The target is an RCC1 domain-containing protein from Clostridioides difficile.

Target sequence: GSSSYGQLGLGDTAGKRVFTRMNVENIKDVVCGKMHVVVLKNDGTVWNSGNNSNGQLGLGDTTNRNVFTKVDIDNVKDVICGSSHTFIIKNDDTVWACGLNTSGQLGLGDTTNKNVFTKVDIDNVK

Starting nanobody, numbered sequentially along the chain: EVQLVESGGGLVQAGGSLRLSCVASGITSLGDGNAWYRQPPGNERDWVATIFFDFIIYADSVKGRFTVSRDNAKNTLYLQMNSLEPEDTATYYCWDFYEQIWGQGTLVTVSS

This is the structural model for those sequences.
């Protein structure tokens, strides 16, 4: 069913503890892909949970997370999810991507999945 | 084609309540992710709440006063707004993360 992700940042048995531990205040936005959730805080930090089999959490591995886990990136002003991939926009307007890339959906010029946020060349080198 | 239609907005006095509805059509296997956003007059759109399967999270400014719910049989997302304040005045939009579409919005005006 719909809860097959385990407790998407809610812990094993009592999800309200995960909210408390994540320090739910200062949240700017919460966006979702098909099977993962991305939290953007007002301080520019990003915290992710859910499916990570394609590296869509940007945590340097492909291990799913059932608690919201801080990503090693900062100064983020916006977040956008595709089905199995994640984009962030930093305060300097640079775009970074991770996740499924077998169809080139990250815009990086290759078809290799990325498990860390990787800078996208938005100038579309001519 | 997928459409979202918000309703339930209107003029209400501070301290009052409204229930907003967002009816979806054309969604056959809705990813269970939806959100409410609001745009105050002359300001940028602000995040209000997100629901993803059974996970629901609210912006600090509305926590304890607003409640999101969803009726999958009716393809309808709800926002129950209680203890309304003038600062809640905005056009409220629903969002579907799977289809990445907005509704047309419904205006809520809270008078003092």

Every structure and binding effect described here is a computational prediction, not a measurement.

Round 1 pairs Thr50→Val with Ile56→Asn in the binder's CDR2, and predicted affinity falls sharply. Thr50 lies against the target's Val30 and hydrogen-bonds to its backbone, while Ile56 has no steady contact. The variant cannot be placed reliably. Valine lacks threonine's hydroxyl, so losing that bond is a plausible cause, but the swaps are not tested separately. The starting design remains the template.

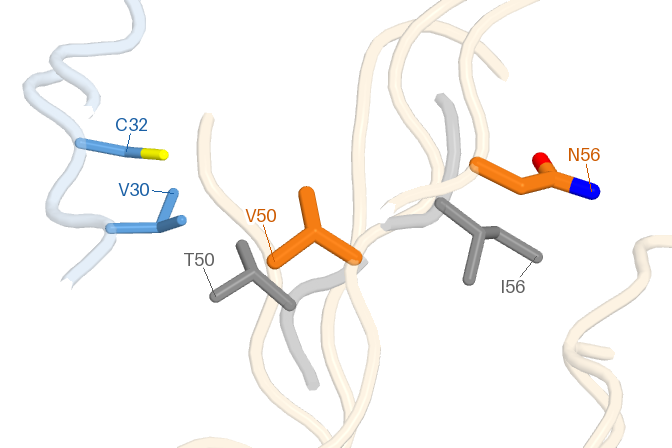
Thr50→Val and Ile56→Asn near target Val30 and Cys32, with old side chains gray, new ones orange and target residues blue. Each close-up shows one of several predicted models, with close polar atoms joined by dashes; the text goes by what most predictions agree on, which may be fewer bonds.

In round 2, Phe53→Tyr in CDR2 is predicted to be harmless, with no real gain. The binder's ring trades contact with target Tyr5 for contact with Ser2, suggesting that this spot has room for an added hydroxyl but little use for it. The template keeps Phe53.

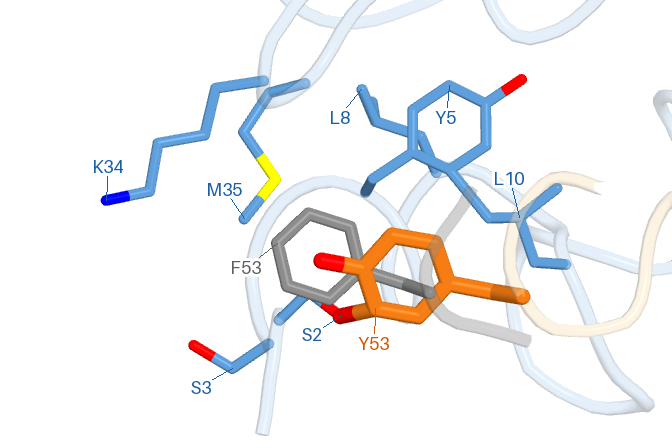
Phe53→Tyr with target Ser2, Tyr5, Leu8 and Met35.

Round 3 makes the CDR3 swap Gln100→Arg, and the modelled interaction gets stronger. Glutamine hydrogen-bonds to the backbone of target Cys81, whereas arginine in this model only grazes Ile80, Cys81 and Gly82. Elsewhere, binder Ile57 picks up target Val24. These contacts do not clearly explain the gain. Arg100 joins the template.

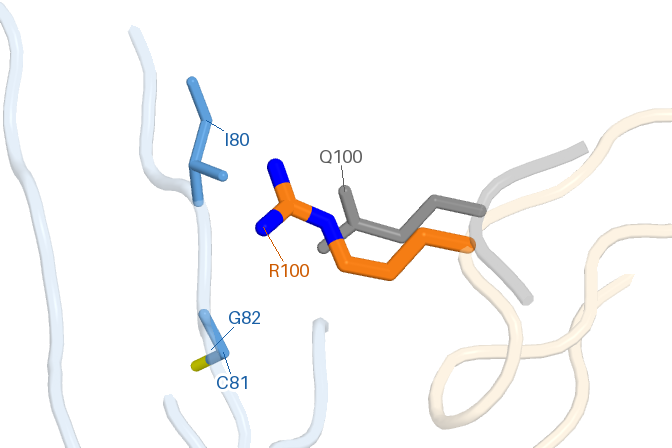
Gln100→Arg beside target Ile80, Cys81 and Gly82.

Phe97→Tyr, in round 4, leaves predicted affinity about level. This CDR3 ring rests on Val31 and Cys32 in a target strand. Tyrosine keeps that seat, reaches Val30 and hydrogen-bonds to its backbone, but binder Thr50 loses its own bond to that residue. With some nonpolar contacts also reshuffled, gains and losses may cancel. Phe97 stays.

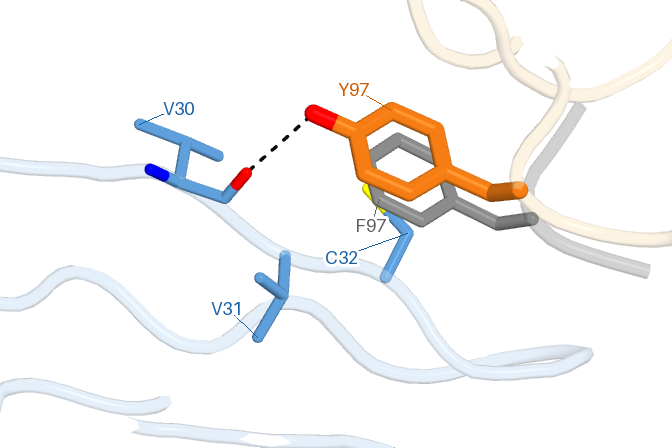
Phe97→Tyr against target Val30, Val31 and Cys32.

For round 5, Phe53→Met plus Ile56→Leu, the predicted effect is strongly negative. In the template, Phe53 meets target Ser4, Tyr5 and Leu8. The binder now shifts, with Met53 on target Met35 and Leu56 against Phe19, its backbone hydrogen-bonded to those of Thr20 and Met22. The bond from binder Thr50 to target Val30 disappears, and binder Asp60 approaches the like-charged Glu25 of the target. Both could be costly, though neither swap can be singled out. The pair is dropped.

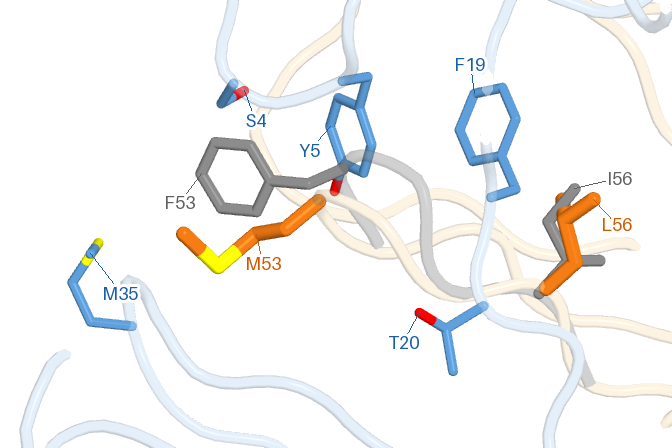
Phe53→Met and Ile56→Leu with target Ser4, Tyr5, Phe19, Thr20 and Met35, the old binder laid onto the new pose.

Round 6 combines Phe53→Leu with Arg100→Trp and is far inferior by the score. The nanobody docks differently. Leu53 leaves the patch around target Tyr5 and merely brushes Arg21, Val24 and Ile27. Trp100 lies far from arginine's old place near Cys81, against target Tyr5, Gly50, Asn51, Asn64 and Asn66. The large indole finds a surface, apparently without making up for the original arrangement. Neither swap is kept.

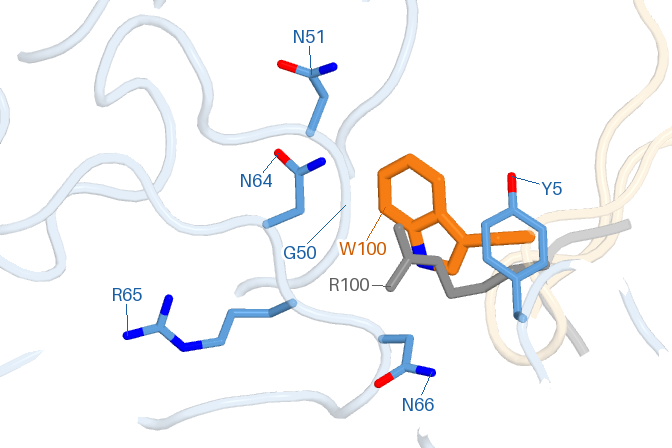
Arg100→Trp among target Tyr5, Gly50, Asn51, Asn64 and Asn66, the old binder laid onto the new pose.

With Asp54→Pro in round 7, the modelled interaction gets much weaker. Asp54, in CDR2, touches target Tyr5; in the shifted pose, Pro54 instead makes a backbone hydrogen bond with Thr20. Binder Ile51 and Phe53 gain target Phe19, while framework Tyr37 and Trp47 lose their packing against target Asp29 and Lys28, respectively. Proline restricts the backbone and may reshape the loop, pulling the binder off its seat. The template retains Asp54.

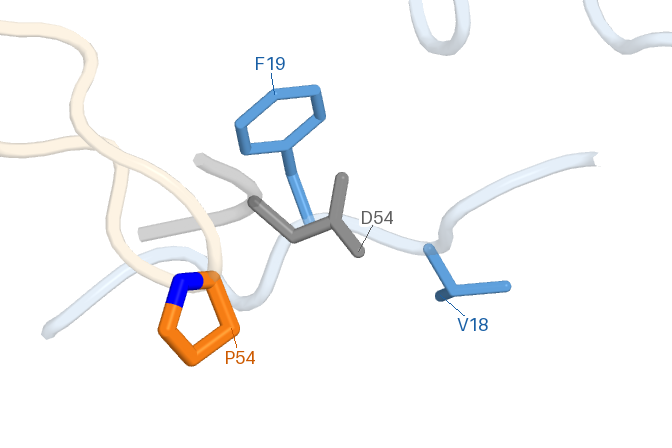
Asp54→Pro near target Val18 and Phe19, the old binder laid onto the new pose.

The round 8 swaps, Phe97→Ile and Arg100→Ser, are predicted to be very harmful, and no dependable docking emerges. A branched side chain replaces the flat ring on target Val31 and Cys32, and a short one replaces arginine near Cys81. CDR3 may lose its footing at either place or both. The template is unchanged.

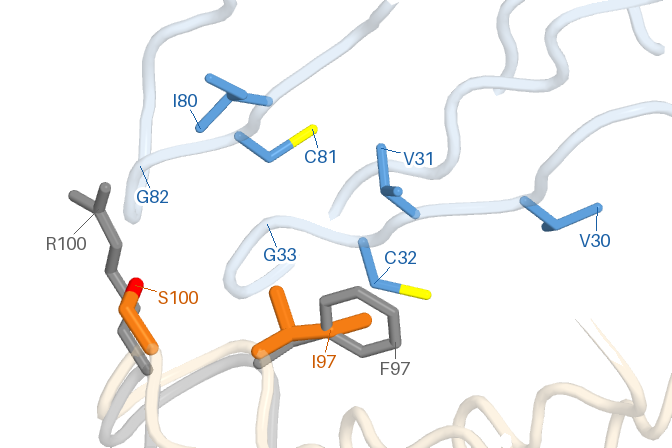
Phe97→Ile and Arg100→Ser by target Val31, Cys32 and Cys81, the variant laid onto the earlier design's pose.

Round 9 tries Phe97→Met alone, and predicted affinity drops steeply. The ring's contact with target Val31 and Cys32 gives way to a complex too uncertain to read. Methionine is nonpolar and similar in bulk, but flexible. Since tyrosine is tolerated, the strand probably needs a rigid aromatic face here. Phe97 is retained.

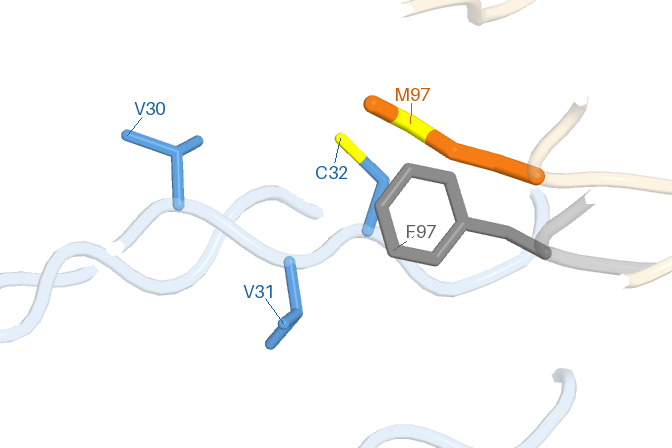
Phe97→Met next to target Val30, Val31 and Cys32.

In round 10, the predicted effect of the CDR2 swap Phe55→Leu is positive. Phenylalanine touches target Phe19 and Phe68; leucine keeps both and also reaches Leu10 and Val37, although binder Ile57 loses target Ile27. A compact, branched side chain seems to settle into this hydrophobic cluster better than a broad ring. Leu55 enters the template.

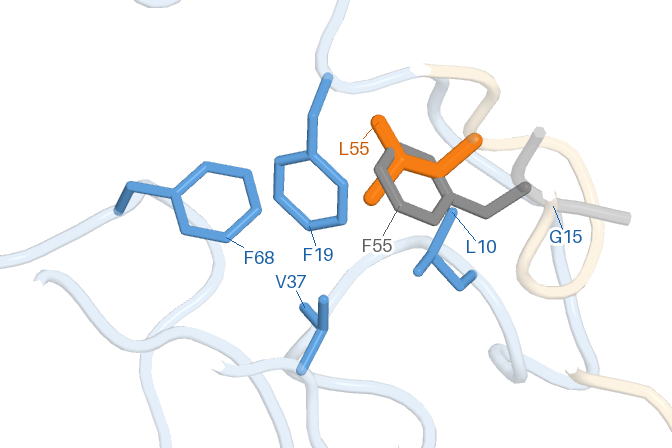
Phe55→Leu among target Leu10, Phe19, Val37 and Phe68.

Round 11, Phe52→Met, makes the modelled interaction far weaker. In the template this CDR2 ring spans target Cys32, Lys34, Met35, His36 and Val37. Methionine holds only Cys32 and Val37, so a slim chain appears unable to cover the same surface. The swap is discarded.

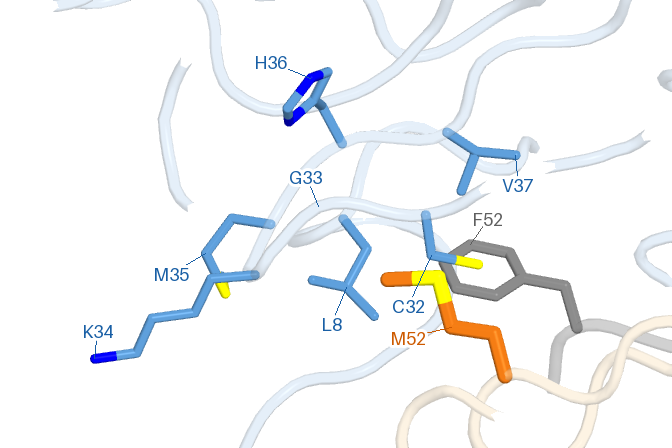
Phe52→Met with target Cys32, Lys34, Met35, His36 and Val37.

Thr50→Ser and Phe97→Asp come together in round 12, where predicted affinity falls a long way and the binder's position becomes uncertain. Serine keeps a hydroxyl that could bond to target Val30 but lacks threonine's methyl for packing. Aspartate puts a charge where the ring covered Val31 and Cys32. Given the methionine result at 97, losing the ring could suffice, so serine's own effect is unknown. Neither is carried forward.

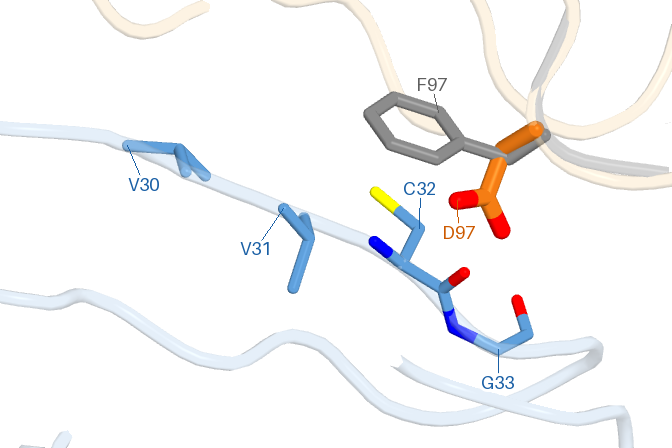
Phe97→Asp by target Val30, Val31, Cys32 and Gly33, the variant laid onto the earlier design's pose.

Round 13 shortens a side chain with Leu55→Ala, which is much inferior by the score. The pose shifts, and alanine touches only target Leu8, giving up Leu10, Phe19, Val37 and Phe68. A methyl group is probably too small for this cluster, which accepts phenylalanine and favors leucine. The template keeps Leu55.

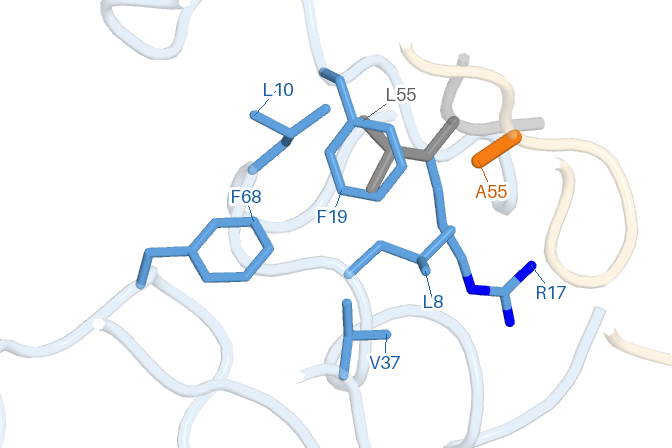
Leu55→Ala with target Leu8, Leu10, Phe19, Val37 and Phe68.

Round 14 introduces Phe97→Glu and Arg100→Glu, with a strongly negative predicted effect and no trustworthy pose. In the current template, Phe97 covers target Val31 and Cys32, and Arg100 hydrogen-bonds to the backbone of Cys81. Glutamate offers neither a ring nor a side-chain hydrogen-bond donor, and its charge may sit poorly near target Asp29. The contributions cannot be separated, and both swaps are dropped.

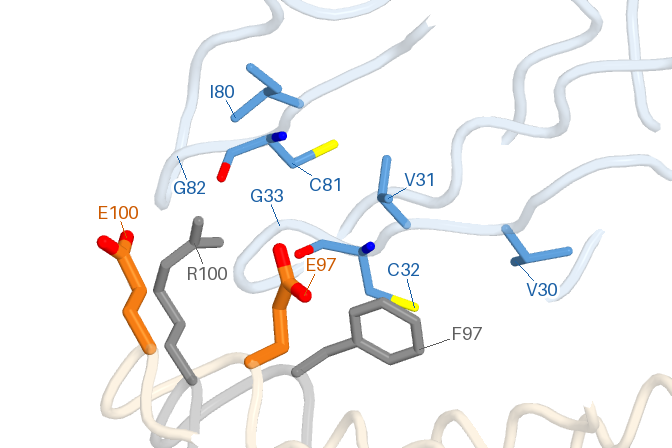
Phe97→Glu and Arg100→Glu near target Val31, Cys32, Ile80 and Cys81.

Phe52→Ser, in round 15, is predicted to be severely harmful. Of the ring's contacts with target Cys32 and the stretch from Lys34 to Val37, only a faint touch on Cys32 survives. Along with the methionine result, this suggests that the site needs a broad nonpolar face. Phe52 stays.

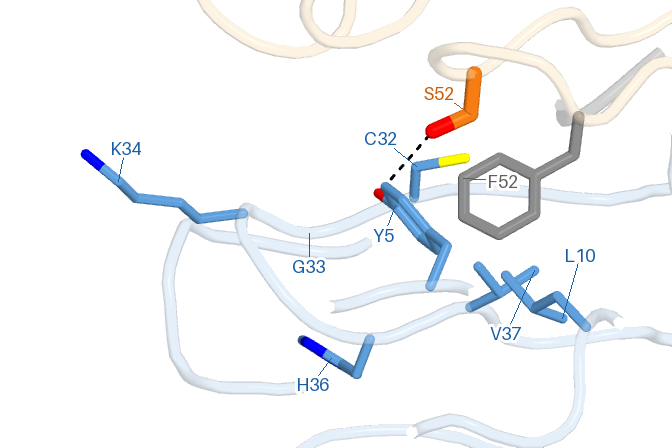
Phe52→Ser with target Cys32, Lys34, His36 and Val37.

Round 16 joins Gly33→Ser in CDR1 with Ile57→Leu in CDR2, and predicted affinity rises. Glycine has no steady target contact, whereas serine rests against Cys32. Leucine meets target Val30 and Phe68, just as isoleucine does. The added contact or a better fit at 57 could be responsible, as neither swap is tried alone. Both join the template.

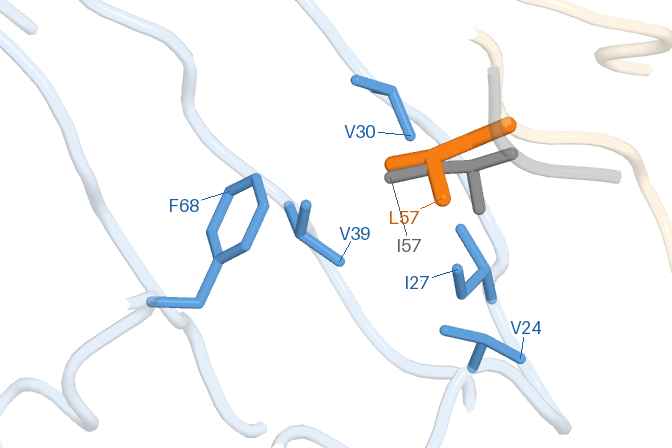
Ile57→Leu among target Val24, Ile27, Val30, Val39 and Phe68.

This is the best design overall, carrying Gly33→Ser, Phe55→Leu, Ile57→Leu and Gln100→Arg. It is far superior to the start by the score, and its interface is predicted with confidence.

Final sequence: EVQLVESGGGLVQAGGSLRLSCVASGITSLGDSNAWYRQPPGNERDWVATIFFDLILYADSVKGRFTVSRDNAKNTLYLQMNSLEPEDTATYYCWDFYERIWGQGTLVTVSS

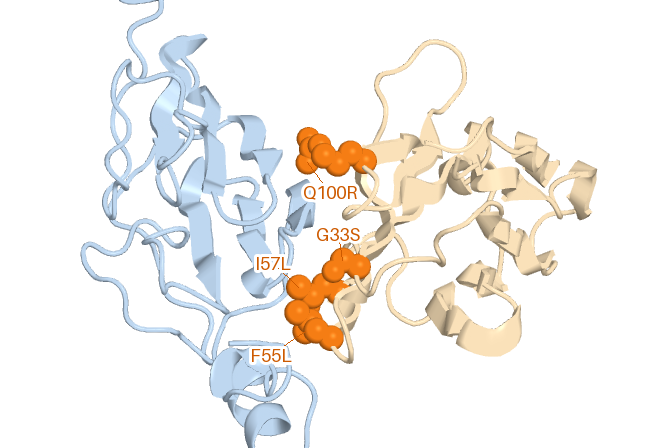
The whole final complex, with the target pale blue, the binder pale orange and side chains that differ from the start as orange spheres.

The predictions favor a binder that covers the target strand from Lys28 to Cys32 and the nonpolar surface beside it. Aromatic rings matter most: binder Phe52 across target Cys32 and Met35 to Val37, and Phe97, or equally tyrosine, on Val31 and Cys32. Position 55 favors a medium-sized hydrophobe, and both Leu55 and Leu57 meet target Phe68 in the final model. Phenylalanine or tyrosine suits position 53, and serine at 33 adds contact with Cys32.

Polar contacts surround this core. Binder Thr50 hydrogen-bonds to the target backbone at Val30, and Arg100, preferred over glutamine, does so at Cys81. From the framework, Tyr37 bonds to target Asp29, Trp47 lies along Ile27 to Val30, and Asp60 and Lys63 bond to the backbone at Asn26 and Val24, respectively.

The predictions argue against removing the ring at binder position 52 or 97, shrinking 55 to alanine, or placing proline at 54. Replacing Thr50, putting an aliphatic residue at 53, and exchanging Arg100 for tryptophan, serine or glutamate also call for caution, although those swaps fare poorly only in combinations that leave their individual costs unknown.